A minibinder against a DUF3293 domain from Xanthomonadales

The most distinctive residue of this site was an arginine on one of the target's strands, where side chains from both binding helices of our starting design converged. Its charged tip could pair with an acid, while its long stem offered a surface for nonpolar groups. The target was a DUF3293 domain-containing protein from Xanthomonadales, and the binder had 63 residues.

Target sequence: MKRQHPIDDTRLVELLHAYLDARYRWQHRDDWHDLIIGLPAPGLDLRYPEAPGFGLLSAWNPLSIQRPASENRRLDRALEAELRASGLSHMPAFASAADRSWREPSWIVLGMAVEDFDALSRRYGQLGTLWWPRETAVRLRMDAARPRGLAGDPHVDWLR

Starting binder: RSSDEDSDDEEDEEEIMYFFQRLMRAREDGASESDVLRLLRELFGLDGEAEFSAALRYFRRFR

Computed backbone of the complex, before any changes:
Amino acid sequence: MKRQHPIDDTRLVELLHAYLDARYRWQHRDDWHDLIIGLPAPGLDLRYPEAPGFGLLSAWNPLSIQRPASENRRLDRALEAELRASGLSHMPAFASAADRSWREPSWIVLGMAVEDFDALSRRYGQLGTLWWPRETAVRLRMDAARPRGLAGDPHVDWLR
Amino acid sequence: RSSDEDSDDEEDEEEIMYFFQRLMRAREDGASESDVLRLLRELFGLDGEAEFSAALRYFRRFR
Repeated sequence: MKRQHPIDDTRLVELLHAYLDARYRWQHRDDWHDLIIGLPAPGLDLRYPEAPGFGLLSAWNPLSIQRPASENRRLDRALEAELRASGLSHMPAFASAADRSWREPSWIVLGMAVEDFDALSRRYGQLGTLWWPRETAVRLRMDAARPRGLAGDPHVDWLR
Repeated sequence: RSSDEDSDDEEDEEEIMYFFQRLMRAREDGASESDVLRLLRELFGLDGEAEFSAALRYFRRFR
């Protein structure tokens, strides 16, 4: 397994703010439904009463480095194939900047154990993901150490 | 002519097409193509005609 290069704290803070400000949405019929960090997702809780929890991740732009479109499509299809092979329910989702300066396809996976979810996210180089047990607040997971001097956020988990 | 603008248009068109196909694949419960296009417009913020017209050209070529 190739070793990940460290991201400096200034860039990490920029990415944290981008992820906190991003819009995360899933499609149901003819509408978008938002996922908001710090709030429950009652639409998902209602639609999937058997799901113990949810994770949202992307395969787009590993390490938050812009990649060619063809590479991102290949990675997204590979992630989809892994989710299908897992036998776990999953559904499309999308993340975008509030100013629409970027957007990416994502997947919501149902019932994946958090350890497996983190391992999957790390394999795709995803620095920020969402994970939450049903009927609890959506939480942002950062696959990095919290920068020194940065105040903690009650809905952000730093994994390193 | 500005090469940066032409490059952005081409990347936008390819990205729009991929997202459209993702929305069409996820479409369930009888949502119409026009519903999917509206959701796509909302996702991309396509109020301008150029980017939306490009997406329509791609959609029509693959219908």

Every structure here, and every gain, loss or tie, was a computational estimate rather than a measurement.

That arginine was the target's Arg103. Beside it lay the target's Trp32, Phe94 and Pro105, flanked by a helix bearing Arg73, Asp76 and Glu80 and a loop bearing Arg29 and Asp30. All swaps were in the binder, and each variant was built on and compared with the best design so far, the working design.

Variant 1. We began with glutamate 14 to arginine, phenylalanine 19 to isoleucine and leucine 39 to glutamate. Predicted binding strength seemed far lower than for the working design, and no reliable pose emerged. The binder's Phe19 had rested on the target's Phe94 and Arg103 through Pro105, while its Leu39 had covered target residues including Asp30, Asp31 and Trp32. Losing a ring and putting an acid beside two aspartates could both have hurt. Position 14 had only grazed the target.

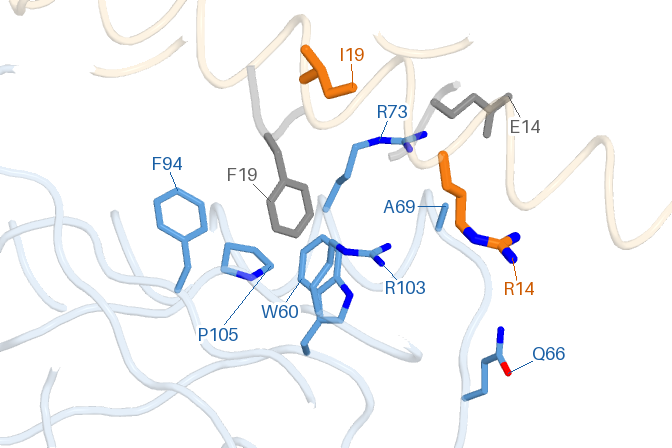
Phenylalanine 19 to isoleucine and glutamate 14 to arginine, laid onto the earlier pose near target Arg73, Phe94 and Arg103, with old side chains gray, new ones orange and target residues blue. Here and below, any dashes link polar atoms that lie close in one sampled model; only those that persist from model to model count as bonds in the text.

Variant 2. Modelling glutamate 14 to aspartate, alanine 31 to leucine and glutamate 51 to histidine suggested better binding. The binder's alanine had touched the target's Arg29, and the longer leucine reached Asp30 too. Position 14 stayed marginal and position 51 made no lasting contact. Elsewhere, the binder's Tyr18 gained the target's Arg77, and its Leu23 traded the target's Phe94 for Pro92. Wider coverage of the loop was a plausible reason, though not an isolated one. All three swaps entered the working design.

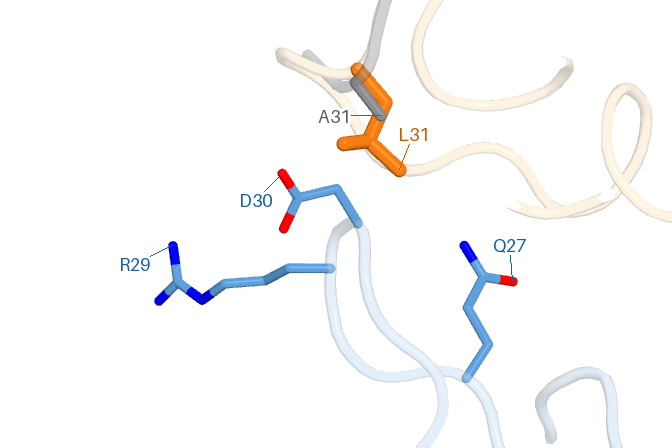
Alanine 31 to leucine beside target Gln27, Arg29 and Asp30, with the old binder laid onto the new pose.

Variant 3. Arginine 25 to aspartate with phenylalanine 44 to glutamine, against the working design, gave the working design a large predicted advantage. The binder's Arg25 had lain along the target's Arg77 and formed a salt bridge with its Glu80. Aspartate, short and negative, did neither. The binder's Gln44 still packed against the target's Arg103 and added hydrogen bonds to it, which evidently did not rescue the pair.

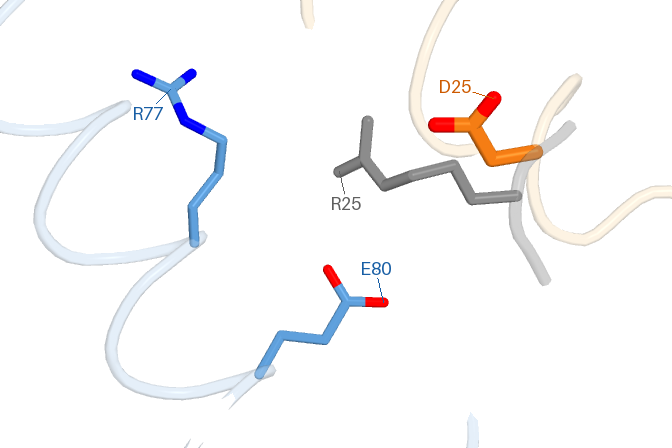
Arginine 25 to aspartate near target Arg77 and Glu80.

Variant 4. With tyrosine 18 to histidine, arginine 22 to phenylalanine and leucine 43 to tryptophan, computed binding weakened sharply. No dependable complex was found. The binder's Tyr18 and Arg22 had both held the target's Asp76, by a hydrogen bond and a salt bridge respectively, and phenylalanine could offer neither. Tryptophan may also have been too bulky where the binder's Leu43 had met the target's Phe94.

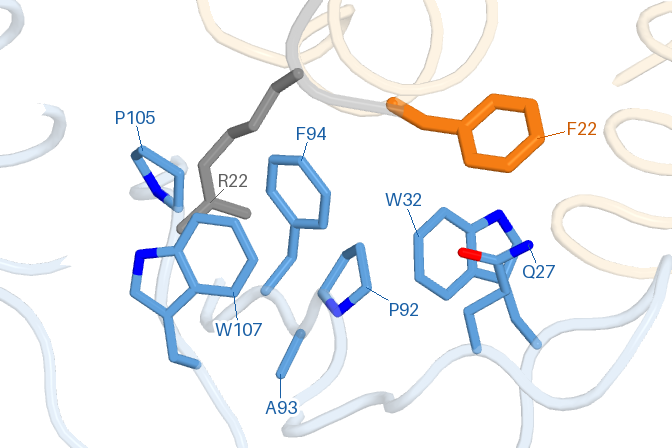
Arginine 22 to phenylalanine, laid onto the earlier pose near target Phe94, Pro105 and Trp107.

Variant 5. With glutamate 15 to serine and phenylalanine 44 to methionine, the binder was expected to bind much less tightly. Its placement became uncertain. Both original side chains had engaged the target's Arg103, one by charge and one by packing. Removing the acid and the ring together probably left that arginine poorly held.

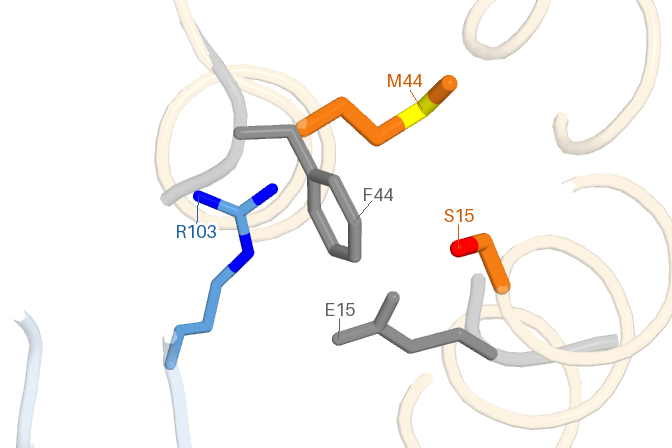
Glutamate 15 to serine and phenylalanine 44 to methionine, laid onto the earlier pose around target Arg103.

Variant 6. For tyrosine 18 to histidine with leucine 43 to alanine, predicted binding strength seemed far below the working design's, and the pose was doubtful. The binder's tyrosine had spanned the target's Trp60, Arg73, Asp76 and Arg77, a reach that histidine's smaller ring was unlikely to match. Alanine probably also left a gap against the target's Phe94.

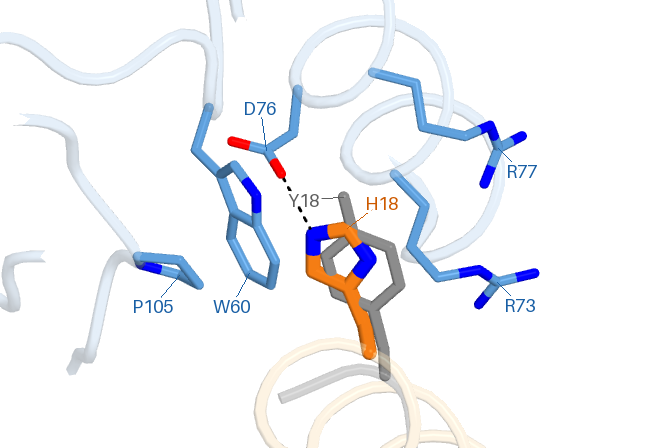
Tyrosine 18 to histidine among target Trp60, Arg73, Asp76 and Arg77.

Variant 7. Modelling arginine 25 to tyrosine and leucine 43 to glutamine suggested much poorer binding. There was no trustworthy pose to inspect. Tyrosine lacked the charge that had paired with the target's Glu80, and glutamine put a polar amide where a hydrocarbon had met the target's Phe94. Either could have been costly.

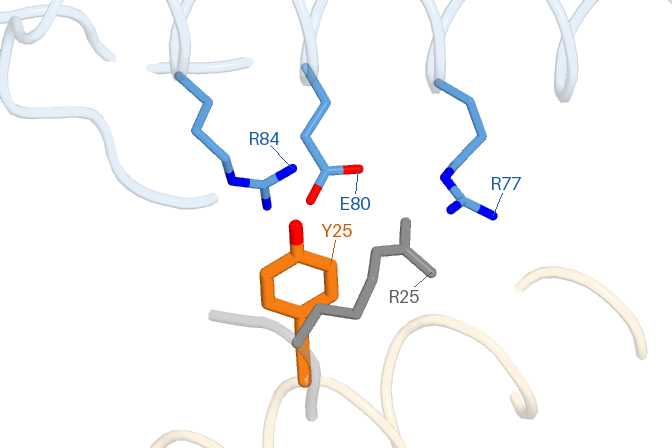
Arginine 25 to tyrosine, laid onto the earlier pose near target Arg77, Glu80 and Arg84.

Variant 8. Glutamate 15 to valine, glutamate 28 to lysine and leucine 43 to lysine left a wide predicted advantage with the working design. The variant found no convincing fit. Valine gave up the salt bridge to the target's Arg103, and both lysines brought positive charge toward an arginine-rich surface. The binder's Glu28 had only brushed the target's Arg29 and Arg47, so the other two swaps looked likelier causes.

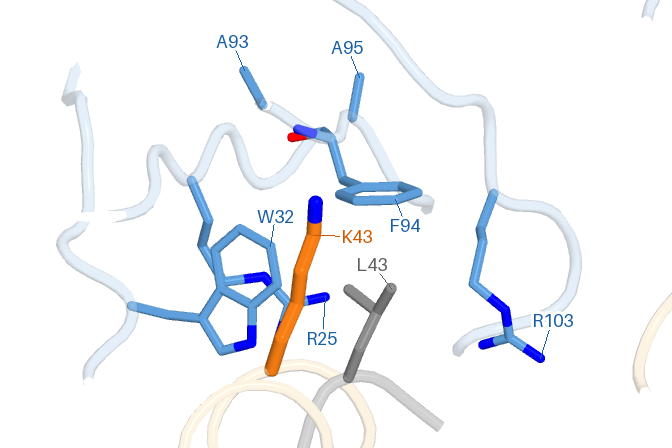
Leucine 43 to lysine, laid onto the earlier pose near target Trp32, Phe94 and Arg103.

Variant 9. With tyrosine 18 to threonine, phenylalanine 19 to glutamine and arginine 25 to histidine, modelled binding fell steeply. No clear binding arrangement remained. The binder's first helix lost two neighboring rings, one from the patch around the target's Trp60 and one from its Phe94 and Pro105. Histidine, shorter than arginine and mostly neutral, was also an unlikely partner for the target's Glu80.

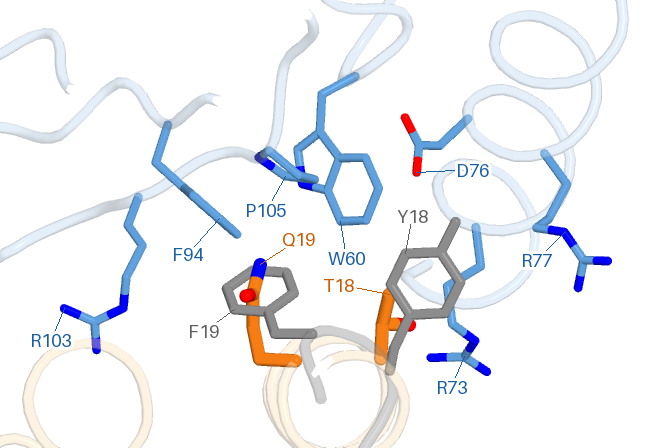
Tyrosine 18 to threonine and phenylalanine 19 to glutamine, laid onto the earlier pose near target Trp60, Asp76, Phe94 and Pro105.

Variant 10. With glutamate 15 to proline and leucine 43 to isoleucine, the binder was expected to bind far less tightly. Its pose could not be trusted. Proline removed the salt bridge to the target's Arg103 and, lacking a backbone amide hydrogen, may have disturbed the binder's first helix. Isoleucine was the milder change, keeping a hydrocarbon of the same size at the position facing the target's Phe94.

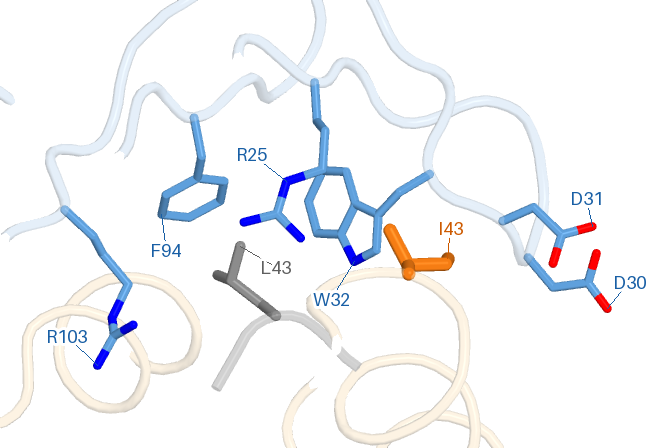
Leucine 43 to isoleucine, laid onto the earlier pose near target Trp32, Phe94 and Arg103.

Variant 11. For arginine 22 to lysine with glutamate 28 to serine, computed binding strength seemed much lower than for the working design. The binder's Lys22 kept the salt bridge to the target's Asp76 and the packing on Pro105 and Trp107, but lost Ser106, including the hydrogen bond to its backbone. Position 28 was peripheral before and after. This suggested that charge alone was insufficient, since arginine's forked tip can serve several partners at once.

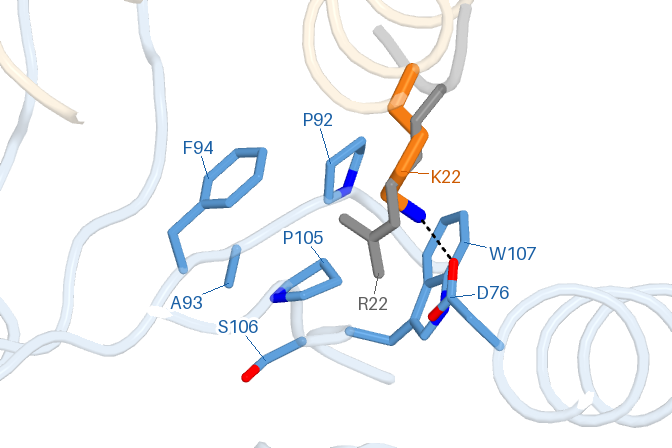
Arginine 22 to lysine near target Asp76, Pro105, Ser106 and Trp107.

Variant 12. Modelling tyrosine 18 to tryptophan and arginine 22 to tyrosine suggested far poorer binding, with no settled pose. Both new side chains were large and aromatic, yet the pair gave up the hydroxyl at position 18 and the charge at position 22 that had held the target's Asp76. Bulk was apparently no substitute for that polar arrangement.

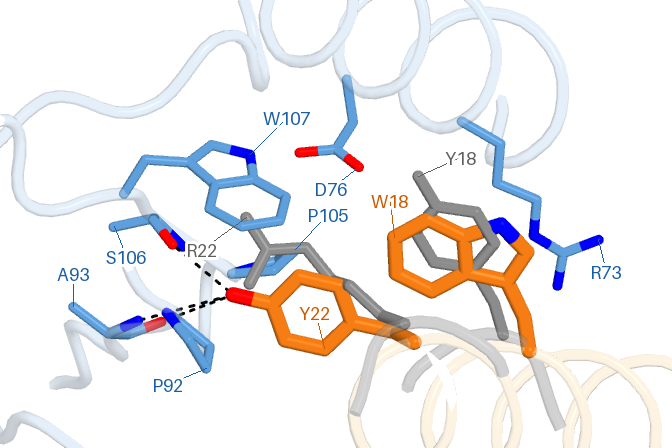
Tyrosine 18 to tryptophan and arginine 22 to tyrosine near target Arg73, Asp76, Pro105 and Trp107.

Variant 13. Tyrosine 18 to methionine, arginine 38 to isoleucine and leucine 43 to isoleucine, set against the working design, came out at a heavy predicted disadvantage. The docking was unreliable. Methionine lacked the ring and hydroxyl that had met the target's Trp60 and Asp76. The binder's Ile38 could not make the arginine's salt bridges to the target's Asp30 and Asp31, while position 43 stayed nonpolar.

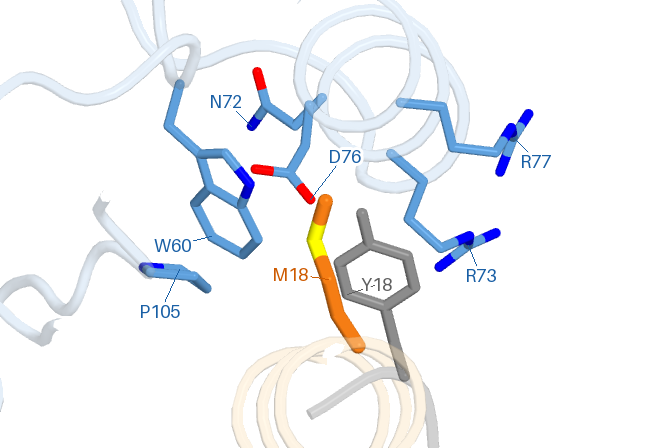
Tyrosine 18 to methionine near target Trp60, Arg73, Asp76 and Arg77.

Variant 14. With aspartate 35 to arginine, arginine 38 to serine and glycine 45 to glutamate, predicted binding held about steady. The binder's Asp35 had sat close to a like charge, the target's Asp30, and arginine turned this into a salt bridge. Meanwhile its Ser38 lost the old arginine's bonds to that region, and its Glu45 made no lasting contact. Gain and loss may have cancelled, or this edge may have mattered little. The working design was kept.

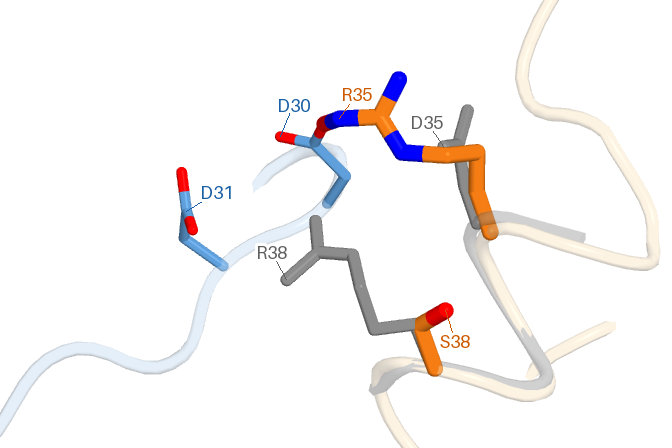
Aspartate 35 to arginine and arginine 38 to serine beside target Asp30 and Asp31.

Variant 15. With arginine 25 to serine and phenylalanine 44 to asparagine, the binder was expected to bind much less tightly. Serine scarcely reached the target's Glu80. Asparagine hydrogen-bonded to the target's Arg103 but no longer packed against it. As in variant 3, a new polar contact apparently failed to repay the loss of a salt bridge and a ring.

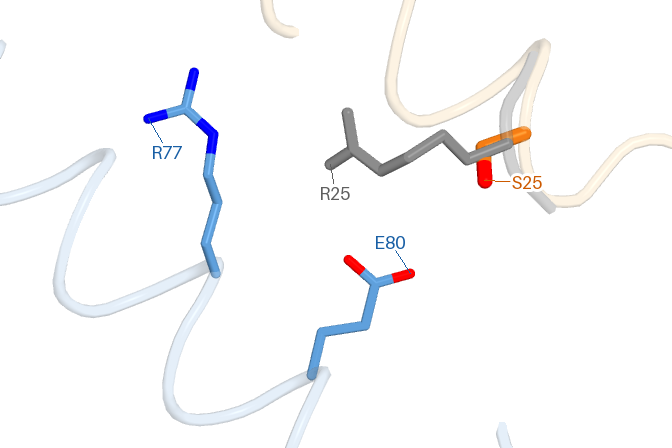
Arginine 25 to serine near target Arg77 and Glu80.

Variant 16. For arginine 22 to valine, arginine 25 to tyrosine and phenylalanine 44 to aspartate, predicted binding strength seemed far lower, and no credible pose appeared. The binder lost the charges that had paired with the target's Asp76 and Glu80. An aspartate might in principle have suited the target's Arg103, but any such benefit was invisible amid those losses.

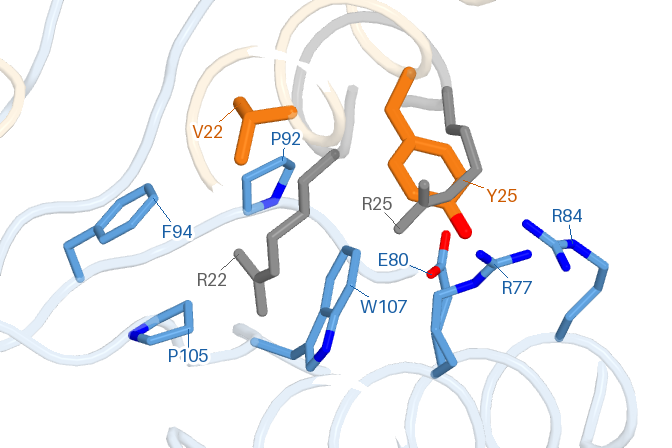
Arginine 22 to valine and arginine 25 to tyrosine, laid onto the earlier pose near target Glu80, Pro105 and Trp107.

Variant 17. Modelling valine 36 to methionine and leucine 43 to isoleucine suggested better binding. Where leucine had touched only the target's Phe94, isoleucine also packed against Trp32 and Arg103, with a backbone hydrogen bond to the latter. The binder's Tyr18 and Arg22 gained hydrogen bonds to the target backbone at Arg73 and Ala93, although its Phe19 left the target's Phe94. The binder's Met36 made no steady contact, but could have acted through the fold, so isoleucine could not take sole credit. The losses in variants 10 and 13 probably came from the swaps accompanying it there. Both changes were carried forward.

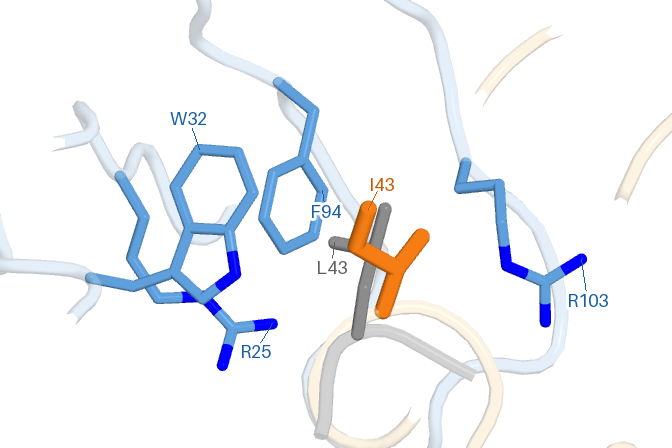
Leucine 43 to isoleucine among target Arg25, Trp32, Phe94 and Arg103.

That variant was the best overall, with a confidently modelled interface and far better predicted binding than the start. It carried Asp14, Leu31, Met36, Ile43 and His51.

Final binder: RSSDEDSDDEEDEDEIMYFFQRLMRAREDGLSESDMLRLLREIFGLDGEAHFSAALRYFRRFR

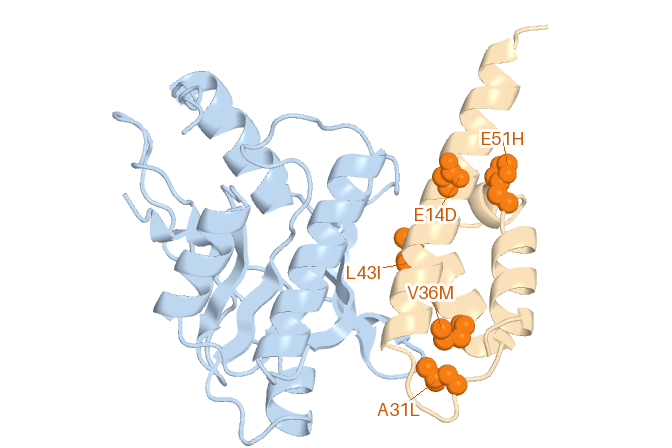
The final complex, with the target pale blue, the binder pale orange and side chains that differ from the start as orange spheres.

So what did this target want? Since swaps always came in groups, each preference was an inference. On the binder's first helix, the predictions favored an acid at 15 for the target's Arg103, tyrosine at 18 and arginine at 22 for its Asp76, a ring at 19 over its Pro105, and arginine at 25 for its Glu80. On the second helix, they favored leucine at 39 against the target's Trp32, a medium-sized hydrocarbon such as isoleucine at 43 against its Trp32 and Phe94, and phenylalanine at 44 against its Arg103. Leucine at binder position 31 appeared to suit the target's loop, while binder positions 35 and 38 seemed more flexible. The predictions argued against giving up the first helix's salt bridges, replacing the binder's interface rings, or putting polar, tiny or oversized side chains at position 43.